# Reading a nanobody's interface with a response regulator

The target is a putative two-component system response regulator from Desulfobacteraceae, possibly just one domain of it.

Target sequence: MKNSNNATILIVDDTKTNVDVLVHTLKGQYKLGVALNGKDAVRFATTHHPQLILLDIIMPEMDGFQVCRTLKANPETRGIPIIFITAMDNEIHRRKCIECGGADYITKPFVAAEIKQKIRHHITPA

Starting nanobody: QVQLVESGGGLVQAGGSLRLSCAASGSISGFYRMGWYRQAPGKQRELVAAIIGGSSPDYADSVKGRFTLSRDNAKNTVYLQMNSLKPEDTAVYYCNVEGFDDYWGQGTQVTVSS

Backbone model:
Amino acid sequence: MKNSNNATILIVDDTKTNVDVLVHTLKGQYKLGVALNGKDAVRFATTHHPQLILLDIIMPEMDGFQVCRTLKANPETRGIPIIFITAMDNEIHRRKCIECGGADYITKPFVAAEIKQKIRHHITPA
Amino acid sequence: QVQLVESGGGLVQAGGSLRLSCAASGSISGFYRMGWYRQAPGKQRELVAAIIGGSSPDYADSVKGRFTLSRDNAKNTVYLQMNSLKPEDTAVYYCNVEGFDDYWGQGTQVTVSS
Repeated sequence: MKNSNNATILIVDDTKTNVDVLVHTLKGQYKLGVALNGKDAVRFATTHHPQLILLDIIMPEMDGFQVCRTLKANPETRGIPIIFITAMDNEIHRRKCIECGGADYITKPFVAAEIKQKIRHHITPA
Repeated sequence: QVQLVESGGGLVQAGGSLRLSCAASGSISGFYRMGWYRQAPGKQRELVAAIIGGSSPDYADSVKGRFTLSRDNAKNTVYLQMNSLKPEDTAVYYCNVEGFDDYWGQGTQVTVSS
């Protein structure tokens, strides 16, 4: 019998349709939280301590790189693996992901198997 | 834990109005999705209306223009204003909060008589 892992994932994306796709893909397997902007993402990560964060890069006001740097600067949240979500898979963005302390990235459009596999690879056990 | 307290259901004549309330309590410091589903006898539960945070509400086609979902973020309370009620709106209405956990209210009966 596989263990029943109630691992928590915070989804950070300002686009409702992207959030809905991610929720549909992952619900039932994980406990999910949603932040629609960077400020809420920092607040929710700090108060709820999720085991993994899916983090969109392009967001108004506070982008995903700013969120990642903020969380990695805080000892209470720096241990949370962050997987970036990007529309562009290029060397500049990959380098920025690594420099911020991100664990991995996922490209759009979403492929459910890829999302699940990368989460399983990086998620911190409960 | 989040506890959901529903109110406002009841019996109303066709063409009438009702206002449902759902107050979320307990520790809900995160951002979450909150809304209403309904289930009529012999039918599957269907989405009525939902908000994620401060976003504009989404509505089922059957209630657009007649129902209005609003949220008081300071109180973590969601209101469903139901106008121009029809007998087809008769159902048990369930409040739902989706976040790190999925929470449902006990349901409130809405009965619209012709």

Residues are numbered sequentially along each chain, not by an antibody scheme. All structures and binding changes here are computed by a structure prediction model, not measured.

The nanobody starts with F100, in its CDR3 loop, lying against the target's strand residues T8, L10, L32 and G33, along with H48 and P50. Each variant is compared with the working design, the best one up to that point.

## CDR1 and the target's helix at R43

What does S29→E in CDR1 do?

It is predicted to be helpful, and becomes the working design. Serine only brushes the target's R43 and F44, whereas glutamate forms a salt bridge with R43 and rests against F44. Its added reach and negative charge plausibly suit this helix.

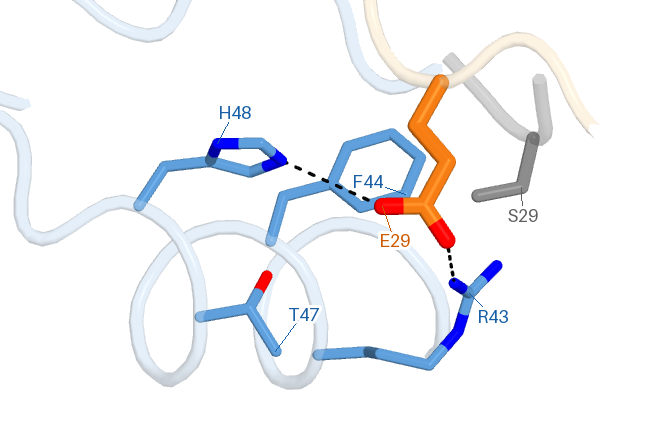
S29→E near the target's R43 and F44, with the old side chain gray, the new one orange and target residues blue. The close-ups each come from a single predicted structure, whose polar contacts are dashed; the text follows the consensus of the predictions, so the two can differ.

How do G30→F and M34→V, both in CDR1, fare together?

The pair is expected to enhance affinity, and both mutations are kept. Position 30 retains its backbone hydrogen bond to the target's V34, and the new ring adds contact with A35, D40, R43 and F44, although the binder's F100 loses L10. Binder residue 34 has no steady contact before or after. The ring is the likelier contributor, but neither mutation is tested alone.

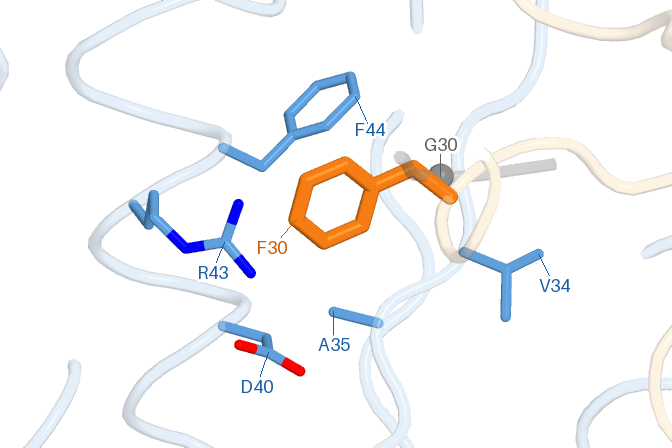
G30→F with the target's V34, A35, D40, R43 and F44.

## CDR3 and its neighboring loop

What follows from G99→Y with F100→N in CDR3?

This variant is a far poorer predicted binder, and is dropped. In the working design, G99 grazes the target's K31 and L32, while F100 lies against L32, F44 and H48 and hydrogen-bonds to L32 through the backbone. The model cannot place the variant reliably, so its contacts are unknown. Losing the nonpolar ring or crowding position 99 could each be responsible.

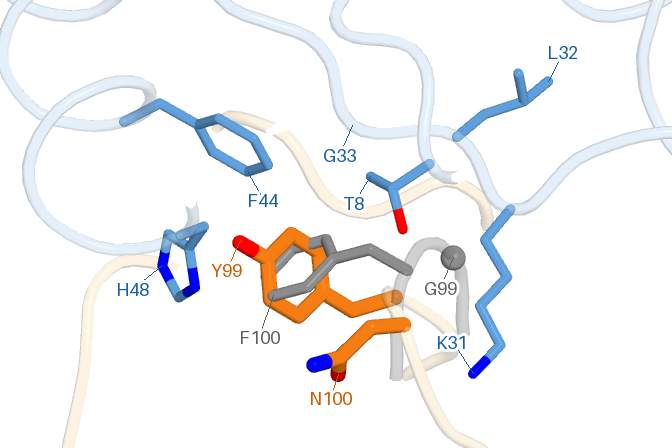
G99→Y and F100→N laid onto the earlier pose, near the target's K31, L32, F44 and H48.

Does D102→E in CDR3 matter?

It is computed to be strongly unfavorable, and is set aside. Neither acid makes steady contact with the target, though the binder's F100 loses touch with L32. The contacts do little to explain so large an effect.

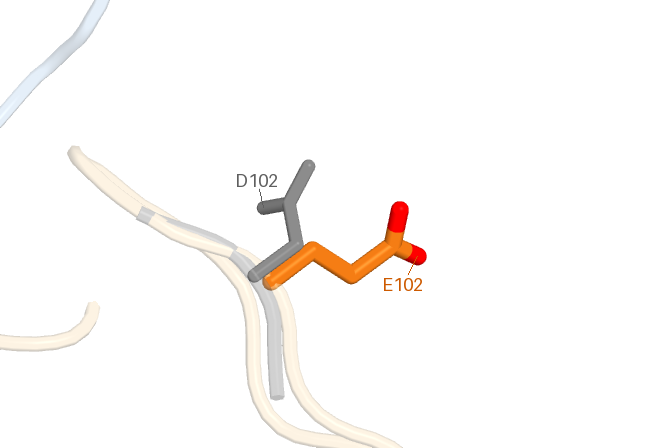
D102→E, with no target residue close enough to draw.

What if D102→E comes with E29→D in CDR1?

The combination is a better predicted binder, and both mutations enter the working design. Like glutamate, D29 pairs with the target's R43 while sitting near the like-charged D40, and E102 still has no steady partner. The binder's F30 trades A35 and D40 for L10 and G33, and F100 trades F44 for I9.

Since D102→E alone is predicted to be harmful, E29→D makes the difference in this background. The shorter acid may let both rings settle closer to the target's strands.

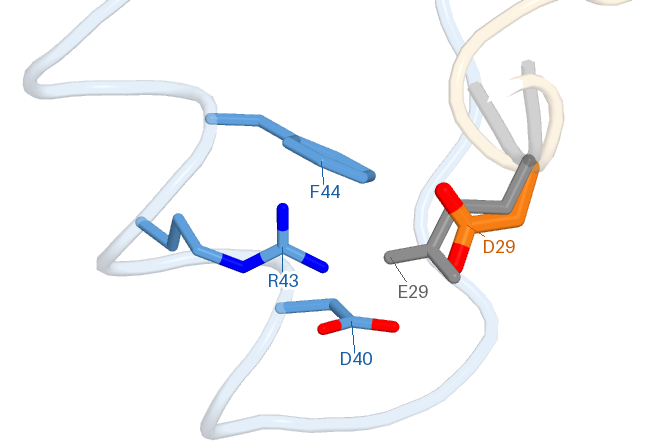
E29→D beside the target's D40, R43 and F44.

## CDR2 and the aromatic contacts

How does CDR2 respond to I52→A and S55→K?

The pair is expected to reduce affinity sharply, and is not kept. I52 lightly touches the target's D20, V23 and K27, and S55 skims K16, T17 and D20. The variant has no dependable pose. Alanine removes nonpolar surface, and lysine could be repelled by K16 despite the nearby D20, but both explanations are conjecture.

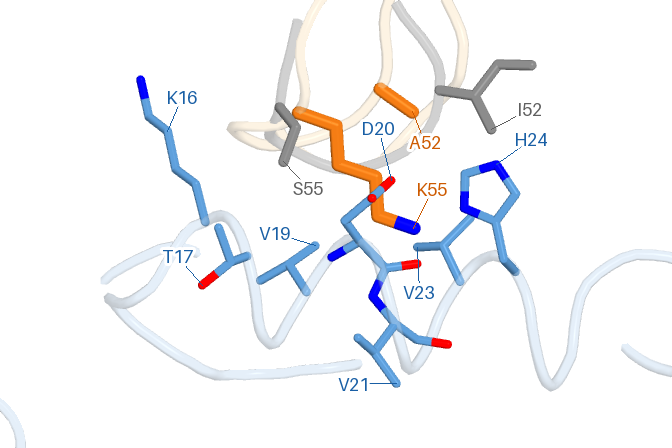
I52→A and S55→K laid onto the earlier pose, near the target's K16, T17, D20 and V23.

What about Y32→I in CDR1 with F100→D in CDR3?

These mutations are predicted to be very harmful, so the working design stands. Y32 rests on the target's V23, K27 and L32, and F100 spans T8, I9, K31, L32, G33, H48 and P50. With both rings gone, the model finds no convincing arrangement. Burying aspartate against a largely uncharged patch would be costly, though the share due to each mutation is unknown.

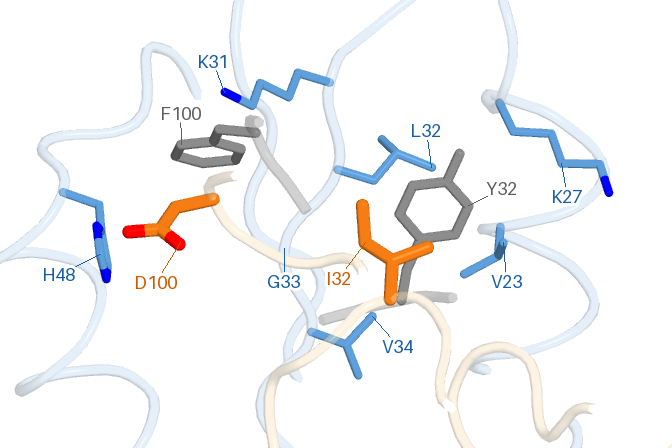
Y32→I and F100→D with the target's V23, K27, L32, G33 and H48.

What happens with G53→W and G54→Q in CDR2?

The result is a much poorer predicted binder, which is discarded. The glycines sit lightly against the target's helix from K16 to V23. W53 now presses on V19, D20, V34 and L36, and Q54 on K16, so added contact is no guarantee of a predicted gain. Side chains here may strain a loop shape that glycine permits.

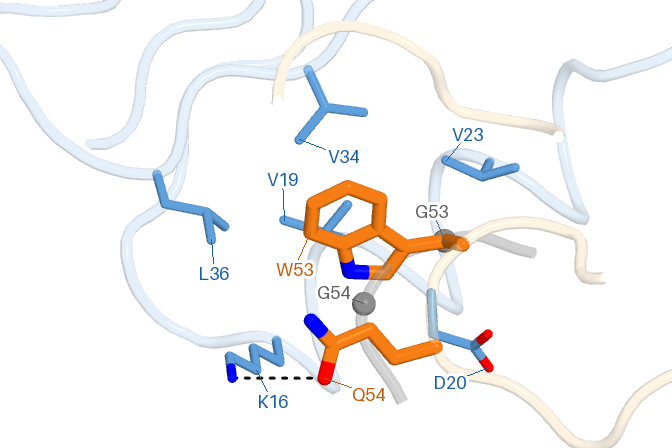
G53→W and G54→Q among the target's K16, V19, D20, V34 and L36.

## Along the target's strand at G33

How do V34→M in the binder's CDR1 and G99→S in CDR3 compare with the working design?

They are computed to be highly unfavorable, and neither is adopted. The restored methionine, like valine, has no steady target contact. S99 grazes the target's L32 and G33, where glycine grazes K31 and L32. The binder's D101 gains a salt bridge with K31, but F30 loses L10, G33 and its backbone bond to the target's V34. That loosened hold on the strand probably outweighs the new charge pair.

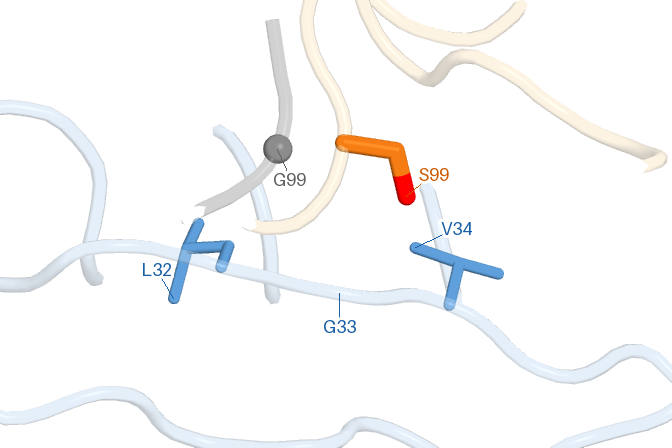
G99→S beside the target's L32, G33 and V34.

What is the effect of F30→M in CDR1 with I52→L in CDR2?

Affinity is expected to fall steeply, and the variant is dropped. M30 keeps the backbone bond and the target's G33, F44 and H48, but no longer reaches L10. L52 brushes only D20, losing isoleucine's light contact with V23 and K27. Both replacements are hydrophobic, which suggests that shape matters at one or both positions.

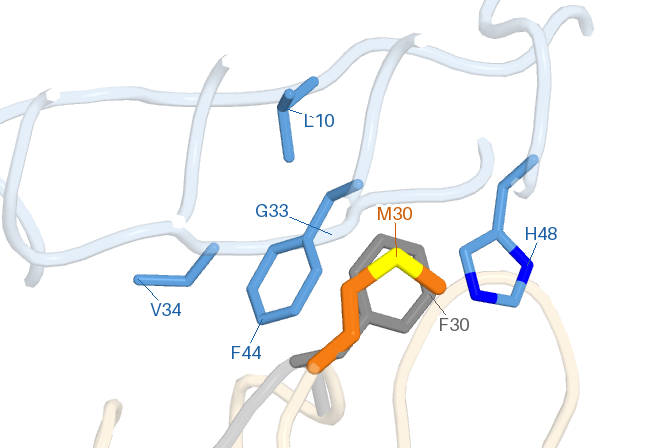
F30→M with the target's L10, G33, V34, F44 and H48.

And F30→H in CDR1 with G53→T in CDR2?

This pair is predicted to be severely harmful, and is not carried forward. H30 preserves the backbone bond, touches the target's F44 and hydrogen-bonds to H48, but gives up L10 and G33. T53 meets the target's V34 and L36, in place of glycine's glancing helix contacts. The binder's D29 gains F44, while F100 exchanges I9 and K31 for L10. A polar ring may fill the site less well, or threonine may disturb CDR2.

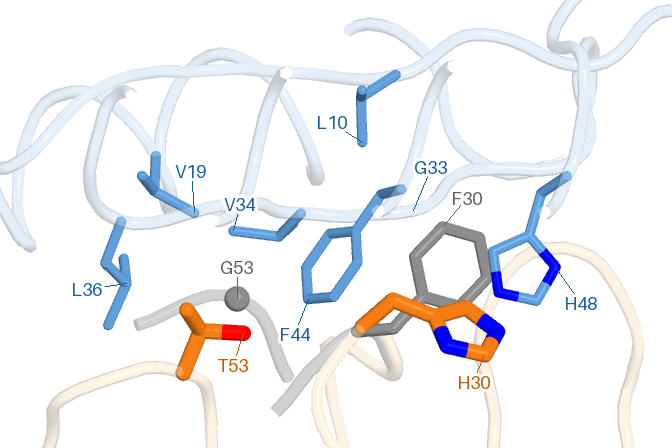
F30→H and G53→T near the target's L10, V34, L36, F44 and H48.

Where do F30→Q in CDR1 and G99→Q in CDR3 lead?

They give a poorer predicted binder, and the working design is unchanged. The pose shifts, and Q30 merely brushes the target's F44, losing phenylalanine's other contacts and its backbone bond. Q99 instead lies on G33 and hydrogen-bonds to the backbone of the target's V34, and the binder's Y32 also reaches those residues. This substitute grip appears to compensate only in part.

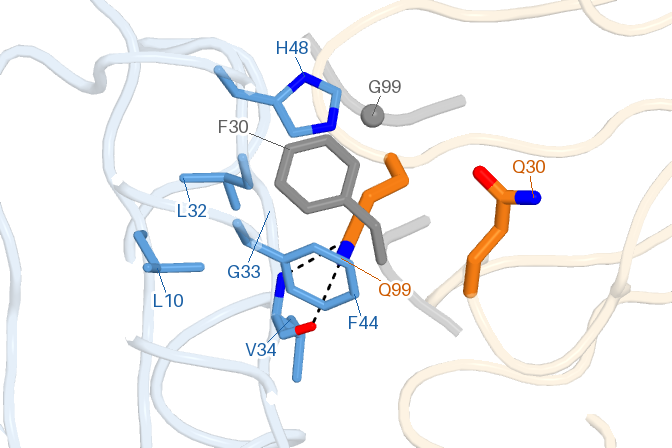
F30→Q and G99→Q near the target's L10, G33, V34 and F44.

## The helices flanking the strand

What comes of D29→S in CDR1 with G54→E in CDR2?

The pair is computed to be favorable, and becomes the working design. Returning to serine gives up the salt bridge with the target's R43 but also ends the like-charge approach to D40, and the binder's S27 now hydrogen-bonds to R43. E54 lies along K16, V19 and L36 and forms a backbone hydrogen bond to D20, where glycine makes only light contact. Its acid may suit the nearby lysine, although no salt bridge appears. Either mutation, or both, could supply the gain.

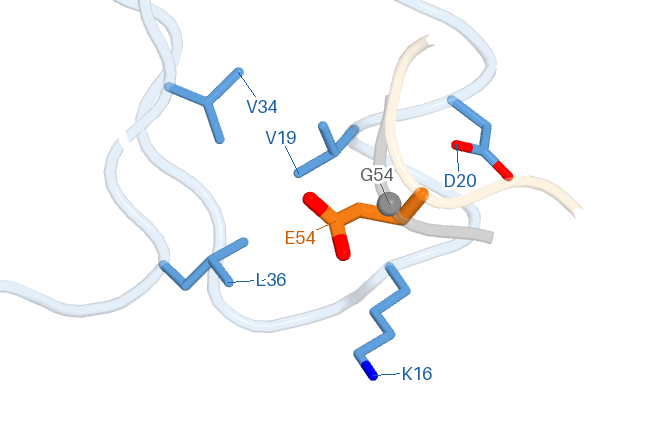
G54→E with the target's K16, V19, D20 and L36.

How do Y32→D in CDR1 and D101→Y in CDR3 fare?

They are expected to reduce affinity greatly, and are rejected. Y32 covers the target's V23 and L32, while D101 just reaches K31. No trustworthy pose emerges for the variant. Replacing a ring with a charge against nonpolar residues is a plausible cause, and removing the acid near K31 may add to it.

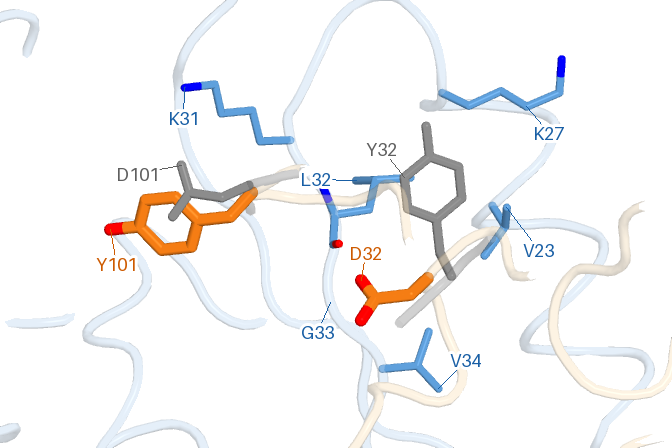
Y32→D and D101→Y laid onto the earlier pose, near the target's V23, K31 and L32.

What do F30→T and Y32→W do to CDR1?

This variant is a far poorer predicted binder, and is not retained. The pose shifts: T30 leaves the strands for the target's T47 and a backbone hydrogen bond to H48. W32 abandons V23 and L32 for G33, V34 and F44, roughly the site that F30 vacates. The binder's S27 loses R43 and F44, and E54 comes close to the like-charged D40. One larger ring seems unable to replace two in their separate sites.

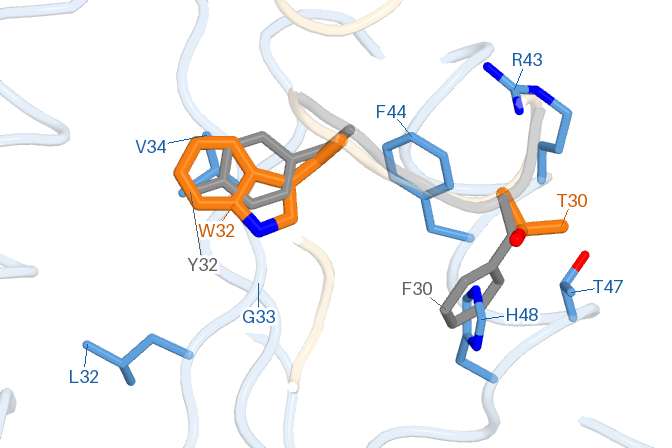
F30→T and Y32→W, with the old binder laid onto the new pose, near the target's G33, V34, F44, T47 and H48.

What does G53→L in CDR2 do on its own?

It is predicted to be very harmful, and glycine stays. G53 only skims the target's D20 and V23, yet with leucine the model cannot settle on a pose. Together with the tryptophan and threonine variants, this suggests that the loop needs glycine's small size or backbone freedom.

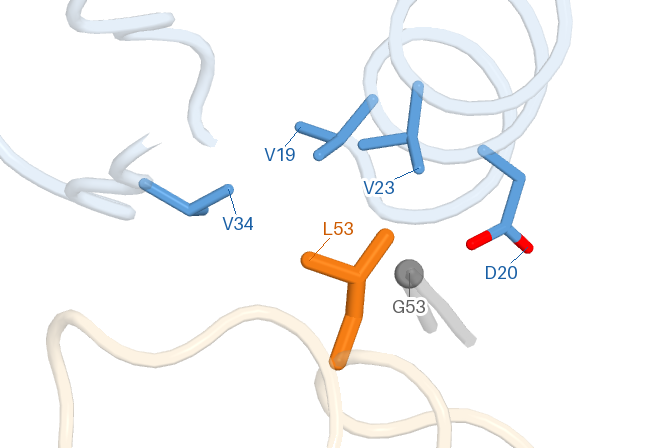
G53→L beside the target's V19, D20, V23 and V34.

## What the target asks of a binder

The best design overall is the one produced by D29→S with G54→E. It is a far better predicted binder than the start, and its interface is modelled with confidence. It carries G30→F, M34→V, G54→E and D102→E, with position 29 back at serine.

Final nanobody: QVQLVESGGGLVQAGGSLRLSCAASGSISFFYRVGWYRQAPGKQRELVAAIIGESSPDYADSVKGRFTLSRDNAKNTVYLQMNSLKPEDTAVYYCNVEGFDEYWGQGTQVTVSS

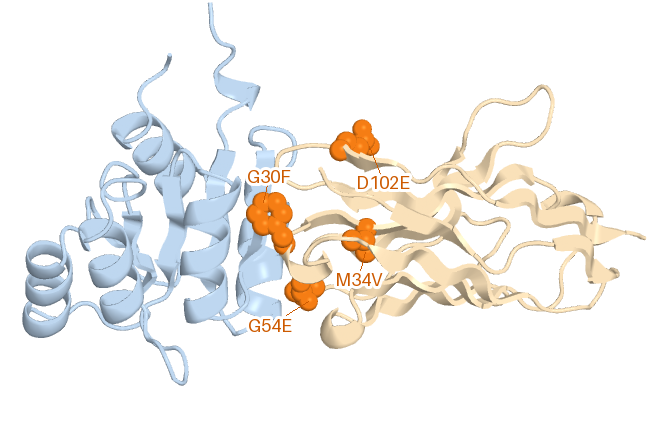
The final complex, with the target pale blue, the binder pale orange and side chains that differ from the start as orange spheres.

The predictions favor aromatic side chains across the target's strands and adjoining helices. The binder's F30 covers L10, G33, F44 and H48 and bonds to the backbone of the target's V34. Y32 covers V23 and L32, and F100 covers the patch around T8, I9, L32, H48 and P50. Every replacement of these rings comes in a variant with lower predicted affinity, though always alongside a second mutation.

In CDR2, they favor I52 against the target's H24 and K27, glycine at 53, E54 along K16, V19 and L36, and S55 hydrogen-bonding to D20. The target's R43 can be met by an acid at binder position 29 or, as in the final design, by a hydrogen bond from S27.

The predictions argue against swapping the rings for smaller or polar residues, adding bulk at 53 and probably at 99, and accepting a new polar contact at the cost of F30's hold on the strand.